# Substitutions in a minibinder against an HK97 gp10 family phage protein

The target is an HK97 gp10 family phage protein from Bacillaceae.

Target sequence: MSRVRINFHNTINEITAAVKATSEDVMEKAMTDLVRVSSETTPFEEGDLEDSWGKEVNVSGDEIIGTVDYRVFNQGFNYAIWTHEMNYNLGELSQAKAGGDGLSGAHYPVGNKYLTRPHEGEAPTYRKMFEKEIKNKLKNM

Starting binder sequence: GRIIWKVNTAFEKVSKEFEKVLEESKDKDPIEVLKEFIKTVKNKLAKIGMKNFLKMKKKQFANQ

Co-folded model of the target and the binder:
Amino acid sequence: MSRVRINFHNTINEITAAVKATSEDVMEKAMTDLVRVSSETTPFEEGDLEDSWGKEVNVSGDEIIGTVDYRVFNQGFNYAIWTHEMNYNLGELSQAKAGGDGLSGAHYPVGNKYLTRPHEGEAPTYRKMFEKEIKNKLKNM
Amino acid sequence: GRIIWKVNTAFEKVSKEFEKVLEESKDKDPIEVLKEFIKTVKNKLAKIGMKNFLKMKKKQFANQ
């Protein structure tokens, strides 16, 4: 009995570590893709916004947290929040941008909510990425 | 925007479940019981990925 429990504990630990490592790798890939699609979706004003993205992948206990945001400060004001939430007319340069094409096959026109729209639209595809890669990892163990 | 993926939520529950299966399978080879249980765990983890996907949060613009 104690041998089988040791074997169980070691096997479960190995599986858990593999799922964690795979999940971190998939999160990094998903957040990289979200940044790409979102930046293609930003309105082009002075170029600052498109390149102002931040991407982090952090582990807190048993949670893996991927974060994408935009950080464009002008005199202490985060300009990105304004361009994201407000309704406005696009300038000539923004009208020339093609927009973002997601891994899901969806297209995101240039405009406001340039993070929210790809974030919500691509989430089911990112979830399938997690499921697929974890399944593949466990299959090869 | 945030995506939260929760890992290792099932470990304590899986350990508790294994002790139940061992107790219920006293007349079987414990090593064979373990092998079958690990197969079940792998199948559950593949499906649990769908259940452990957490709600996305939009609060990065509001929380500084």

All structures and effects on binding are computational predictions, and none has been tested by experiment.

## The binder's helices and the target's N-terminal helix

Step 1 makes L34I/Q60M in the starting binder, the initial reference. L34, in helix 2, rests against target V4, N7 and F8, while Q60, in helix 3, grazes target D69. Predicted binding is greatly reduced, and the binder has no reliable placement. A β-branched side chain may fit poorly at position 34, although either substitution could be responsible.

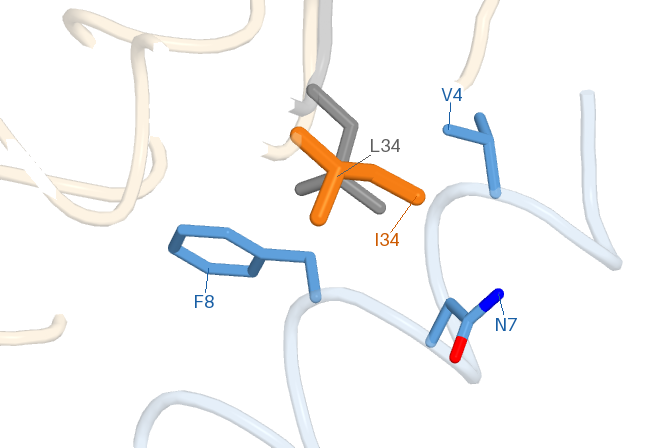
L34I laid onto the earlier pose, with the old side chain in gray, the new one in orange, and target V4, N7 and F8 in blue. Dashes in these pictures mark polar contacts in a single prediction; the text goes by what most predictions agree on, which may be fewer bonds.

Step 2, L34I/F61T, pairs the same helix 2 substitution with one in helix 3, where F61 contacts target I81, H84 and L115. The variant ranks far lower, with no dependable model of the complex. Suspicion falls on the recurring L34I, but losing an aromatic contact could also explain the result.

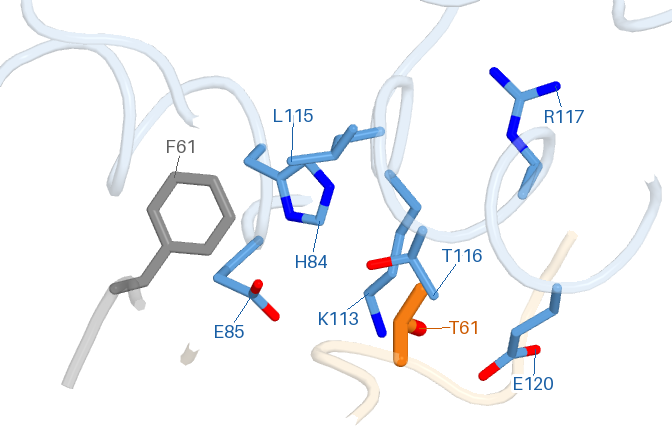
F61T laid onto the earlier pose, near target H84, E85, L115 and T116.

Step 3 introduces E19K/I38M. E19, in helix 1, forms a salt bridge with target R5, and I38, in helix 2, touches target T11 and I12. Computed binding goes down sharply, leaving the new contacts undefined. Lysine would put a positive charge beside the target arginine, a plausible cost that cannot be separated from the effect of methionine.

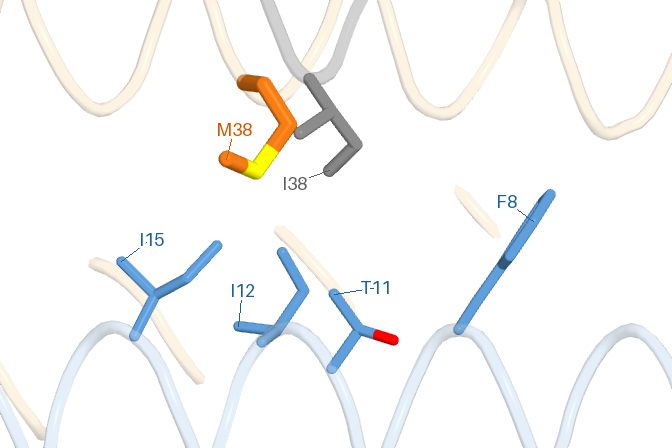
I38M beside target F8, T11, I12 and I15.

Step 4 alters helix 3 with L45D/Q60K. L45 lightly touches target I15, I134 and L138, and Q60 lies just within reach of target D69. The variant is less likely to bind, by the model, and its position is uncertain. Aspartate is probably ill suited to these nonpolar surroundings, though Q60K may contribute.

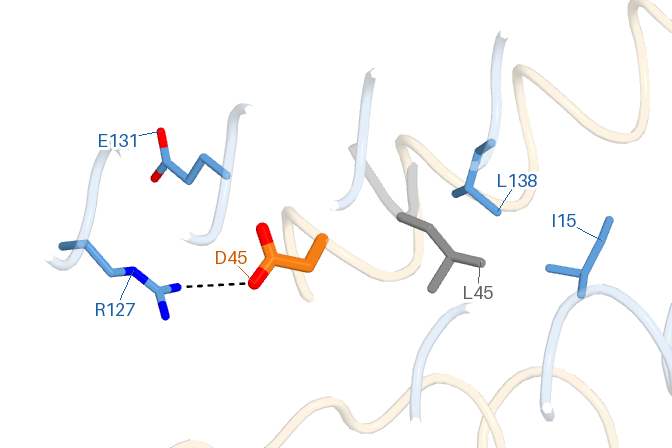
L45D among target I15, R127, E131 and L138.

Step 5 tests I3V/L22D. In the binder's strand, I3 pairs with the backbone of target G66 and nestles among target M27, M31, H119 and Y126. L22, in helix 1, brushes target V4 and R5. The modelled interaction gets much weaker, and no credible arrangement emerges. Both substitutions remove nonpolar surface, and aspartate may also destabilize the helix.

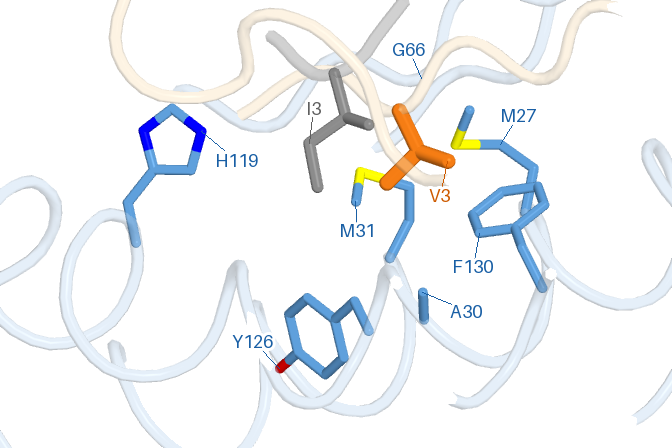
I3V laid onto the earlier pose, with target M27, M31, G66, H119 and Y126.

Step 6, L22H/K58R, replaces the same leucine near target V4 and R5, along with a helix 3 lysine that has no persistent target contact. The design ranks far lower and cannot be placed reliably. The sparse original contacts do not explain so large a loss, but L22 might support the binder's own fold.

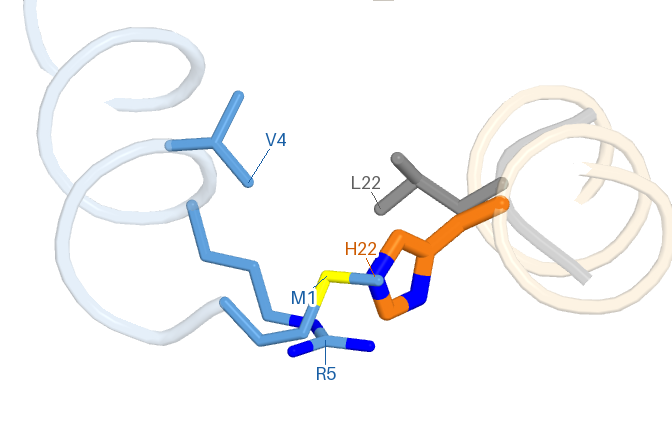
L22H laid onto the earlier pose, next to target M1, V4 and R5.

Step 7 makes I31M/I38T in helix 2, where I31 meets target V4 and I38 meets target T11 and I12. Predicted binding is essentially unchanged, so the starting design remains the reference. M31 keeps target V4 and adds N7, whereas T38 retains only target T11. Binder F61 also loses target H84 and L115. Gains and losses may offset each other, or these contacts may matter little.

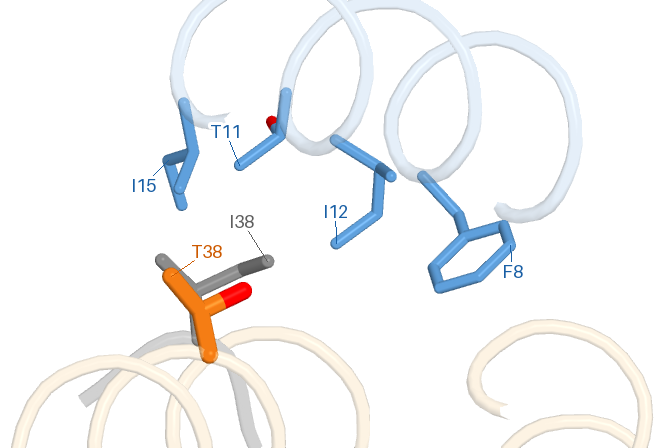
I38T facing target F8, T11, I12 and I15.

## The strand pairing and the surface around target F8

Step 8 introduces I4E/F53L. I4 lies in the strand against target E63 and I65, and F53, in helix 3, skims target A123 and R127. Computed binding goes up, and this variant becomes the reference. E4 keeps target I65, while L53 now lightly touches target V19.

The binder shifts, and its strand slides by two residues: I3 pairs with target V68 instead of G66, and exchanges target M27 for L115. Binder G1 loses its backbone bond to target V68, and R2 gives up a hydrogen bond to target H119 while gaining contact with D69. The new register may seat the strand better, but neither substitution can be credited alone.

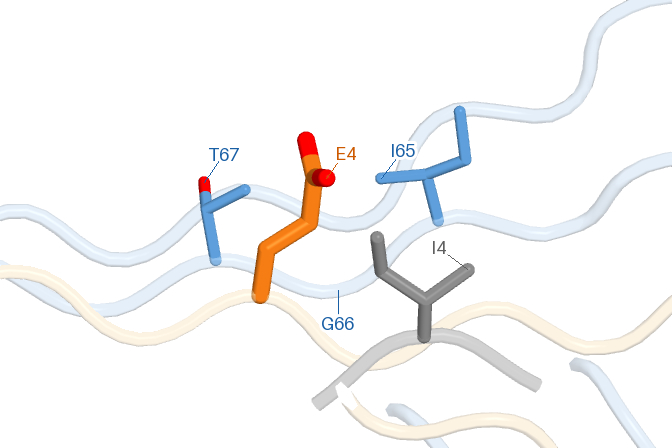
I4E with the old binder laid onto the new pose, alongside target I65, G66 and T67.

Step 9 makes the single substitution L34M at the helix 2 contact with target V4, N7 and F8. The variant ranks about the same and is not carried forward. Methionine keeps those partners, while target F8 gains binder I38 and loses binder S15. A flexible, unbranched nonpolar side chain seems an adequate replacement for leucine.

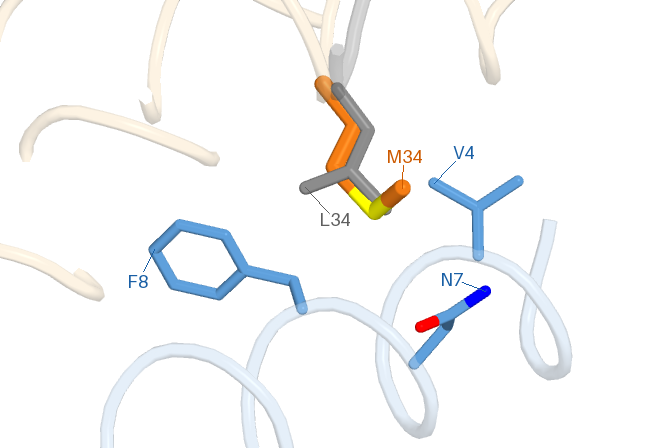
L34M against target V4, N7 and F8.

Step 10 tests W5E/A10S. W5 now pairs with the backbone of target G66, hydrogen-bonds to H119, and fills a target pocket lined by M27, M31, A123, Y126, R127 and F130. A10, in a loop, touches target D62. The modelled interaction gets weaker. E5 preserves the hydrogen bonds, but its packing shrinks to the methionines, while S10 still touches target D62. Burying a charge in place of a large ring is the likely cost, and a new salt bridge from binder K58 to target E85 does not compensate.

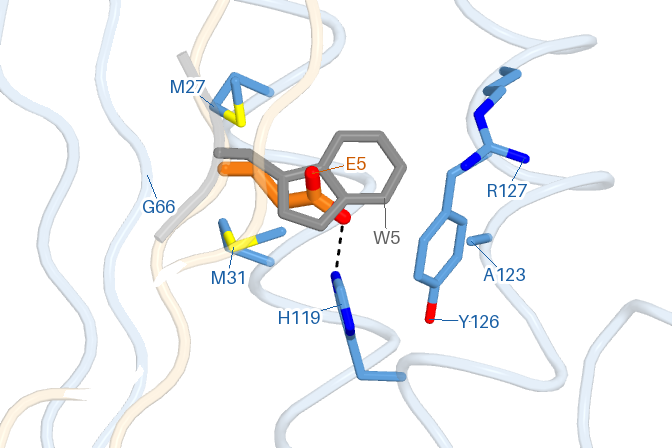
W5E surrounded by target M27, M31, H119, A123, Y126 and R127.

Step 11, F18M, replaces the helix 1 residue that lies against target F8. By the model, this variant is far less likely to bind, and its contacts cannot be assigned. Methionine is also hydrophobic, which suggests that the flat aromatic ring itself matters.

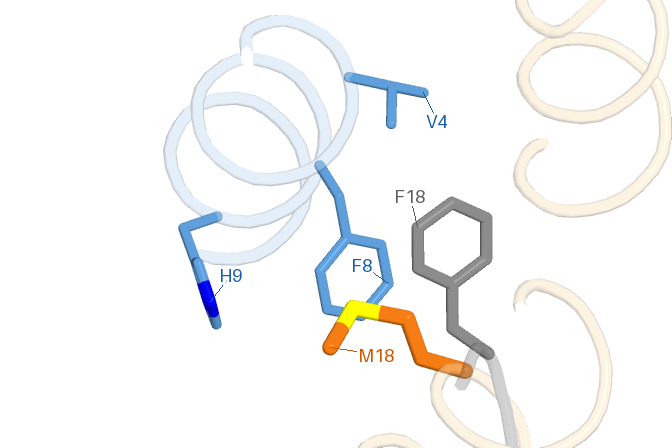
F18M laid onto the earlier pose, near target V4, F8 and H9.

Step 12 makes F18L at the same contact with target F8. Predicted binding is greatly reduced, again without a trustworthy placement. Since neither aliphatic residue can stand in for phenylalanine, its size and shape probably support the contact with the target ring, the binder's fold, or both.

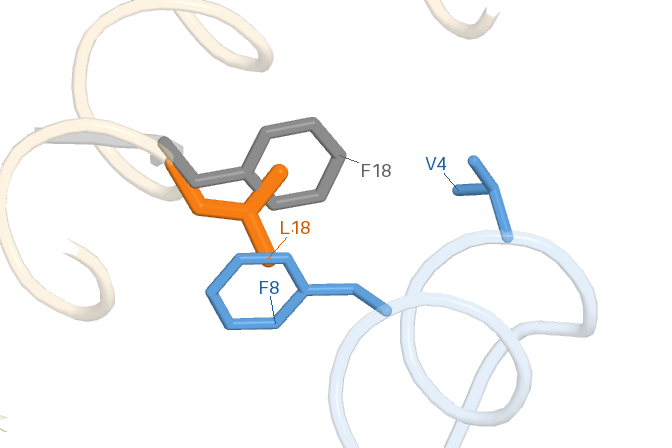
F18L laid onto the earlier pose, with target V4 and F8.

Step 13 introduces F11Y/K58S. F11, in helix 1, contacts target T16 and V19, and K58 grazes target T116. The variant ranks lower, leaving I4E/F53L as the reference. Y11 keeps only target T16, and S58 has no lasting partner. Among other rearrangements, binder L45 gains target V19 and W5 loses its hydrogen bond to target H119. The added hydroxyl may be awkward at a partly nonpolar site, although K58S could share responsibility.

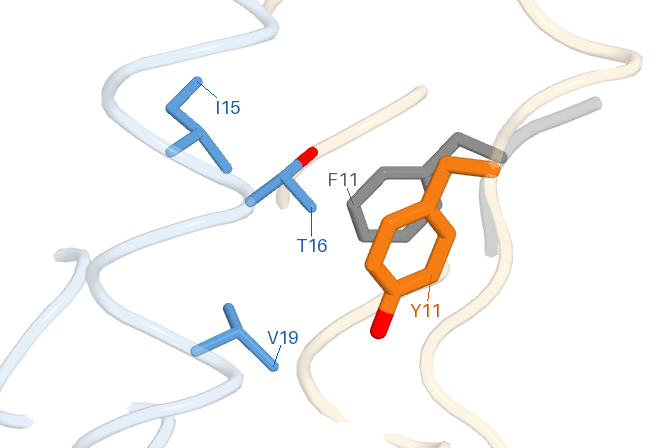
F11Y beside target I15, T16 and V19.

## The ends of the strand

Step 14 makes G1M/A46L. G1 has only glancing contact with target V68, D69, Y70, H84 and L115, while A46, in helix 3, touches target K135. Predicted binding is improved, and both substitutions join the reference. Binder M1 pairs with the backbone of target Y70 and settles against target A80, I81 and H84, whereas L46 has no consistent target contact.

The binder moves again: V7 reaches target M27, N8 and T9 engage target D62, and W5 leaves target H119 and A123. Methionine plausibly anchors the strand tip where glycine offers no side chain, but A46L may help bring about the shift.

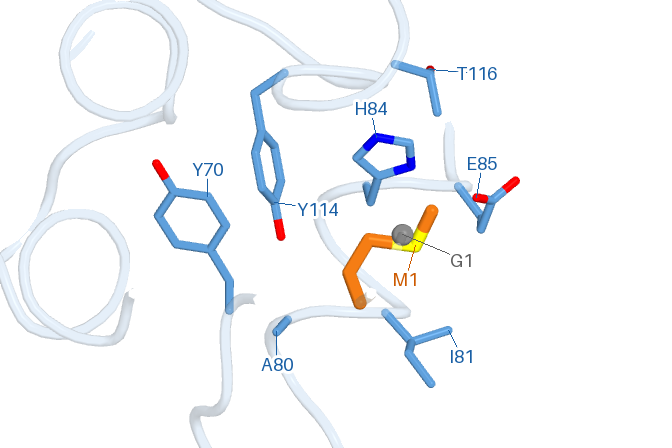
G1M among target Y70, A80, I81 and H84.

Step 15 tests T9Y/S15L. T9, in the loop after the strand, touches target V19 and hydrogen-bonds to target D62, including a backbone pairing. S15, in helix 1, meets target I12. Computed binding goes down, and the reference stands. Y9 turns to target F130 and I134 without the D62 bonds, and L15 meets target T16. Binder L22 and S25 gain hydrogen bonds to target R5, but I48 loses target K135 and L138, and L53 loses target F8. The added bulk may disturb both the loop and the seating of helix 3.

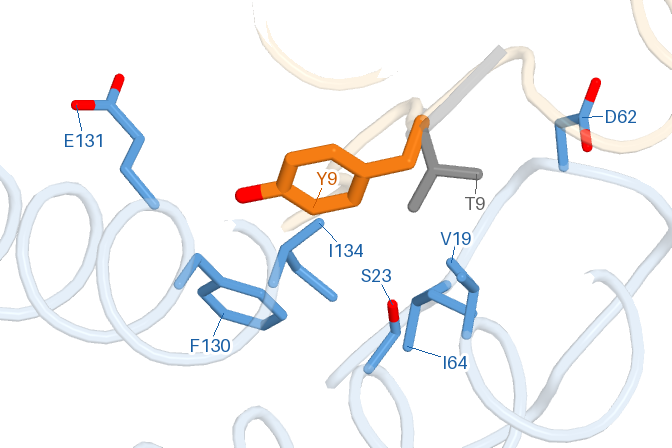
T9Y with target V19, D62, F130 and I134.

## The helical contacts around target N7

Step 16 introduces K57I in helix 3. K57 lies along target N7, F8 and T11, hydrogen-bonding to T11 and to the backbone of N7. The modelled interaction gets stronger, and the variant becomes the reference. I57 keeps contact with target N7 and F8 but forms neither hydrogen bond. A compact nonpolar side chain probably suits the target ring better than lysine, whose bonds may not repay the cost of shielding its charge from water.

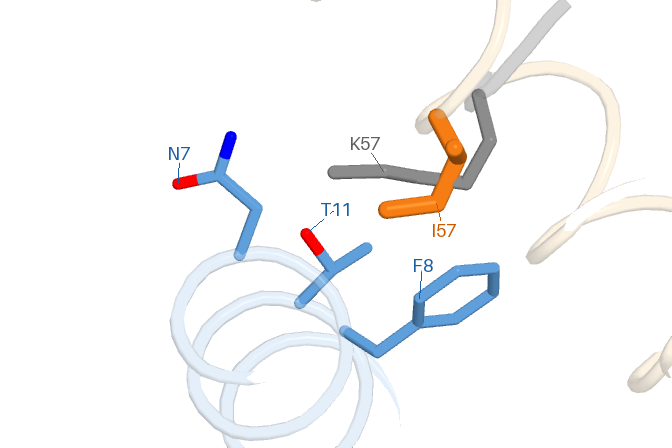
K57I against target N7, F8 and T11.

Step 17, I31E, replaces a helix 2 residue that now only brushes target F8. The variant ranks far lower and is set aside. E31 touches target V4 and hydrogen-bonds to target N7, but the binder shifts. Its M1 loses the backbone pairing with target Y70, N8 loses target D62, and R2 approaches the like-charged target R71. Methionine is tolerated here in step 7, albeit in another background, so the charge may be what disrupts the fit.

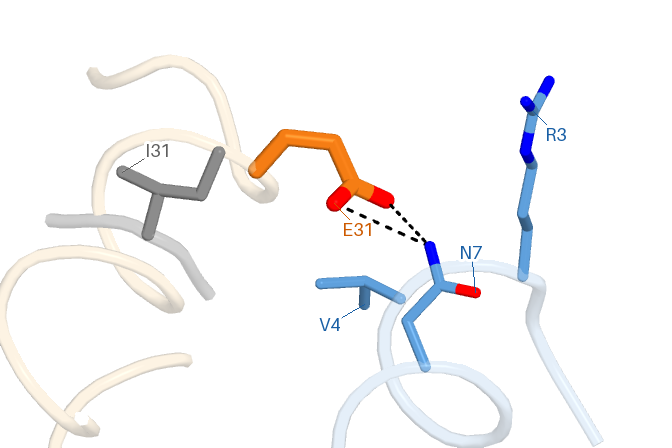
I31E near target R3, V4 and N7.

## The interface as a whole

The best design is that of step 16, carrying G1M/I4E/A46L/F53L/K57I. It ranks far higher than the start, and its interface is predicted with confidence.

Final binder sequence: MRIEWKVNTAFEKVSKEFEKVLEESKDKDPIEVLKEFIKTVKNKLLKIGMKNLLKMIKKQFANQ

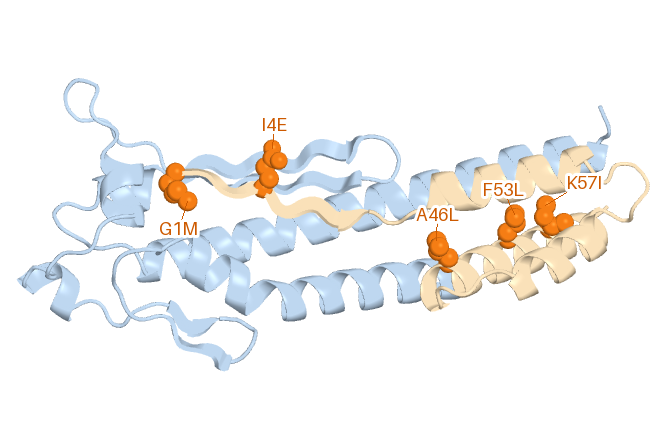
The whole final complex, with the target pale blue, the binder pale orange, and side chains that differ from the start as orange spheres.

The predictions favor a binder strand and adjoining loop that pair with the target backbone from D62 to Y70. Along the strand, they favor nonpolar side chains at alternating positions: methionine at 1 against target A80, I81 and H84, isoleucine at 3 against target V68 and L115, tryptophan at 5 among target M27, M31, Y126 and F130, and valine at 7. Position 4 accepts glutamate, and a small hydrogen-bonding residue at 9 appears to suit target D62.

On the target's N-terminal helix, the clearest predicted preferences are phenylalanine at binder position 18 and isoleucine over lysine at 57, both against target F8. Leucine or methionine serves at 34. Paired substitutions suggest, less firmly, keeping binder F11, L22 and L45 nonpolar and retaining E19.

The predictions disfavor methionine or leucine at 18 and glutamate at 31. With less certainty, they also disfavor acidic residues at 5, 22 and 45, isoleucine at 34, and added bulk at 9 and 15.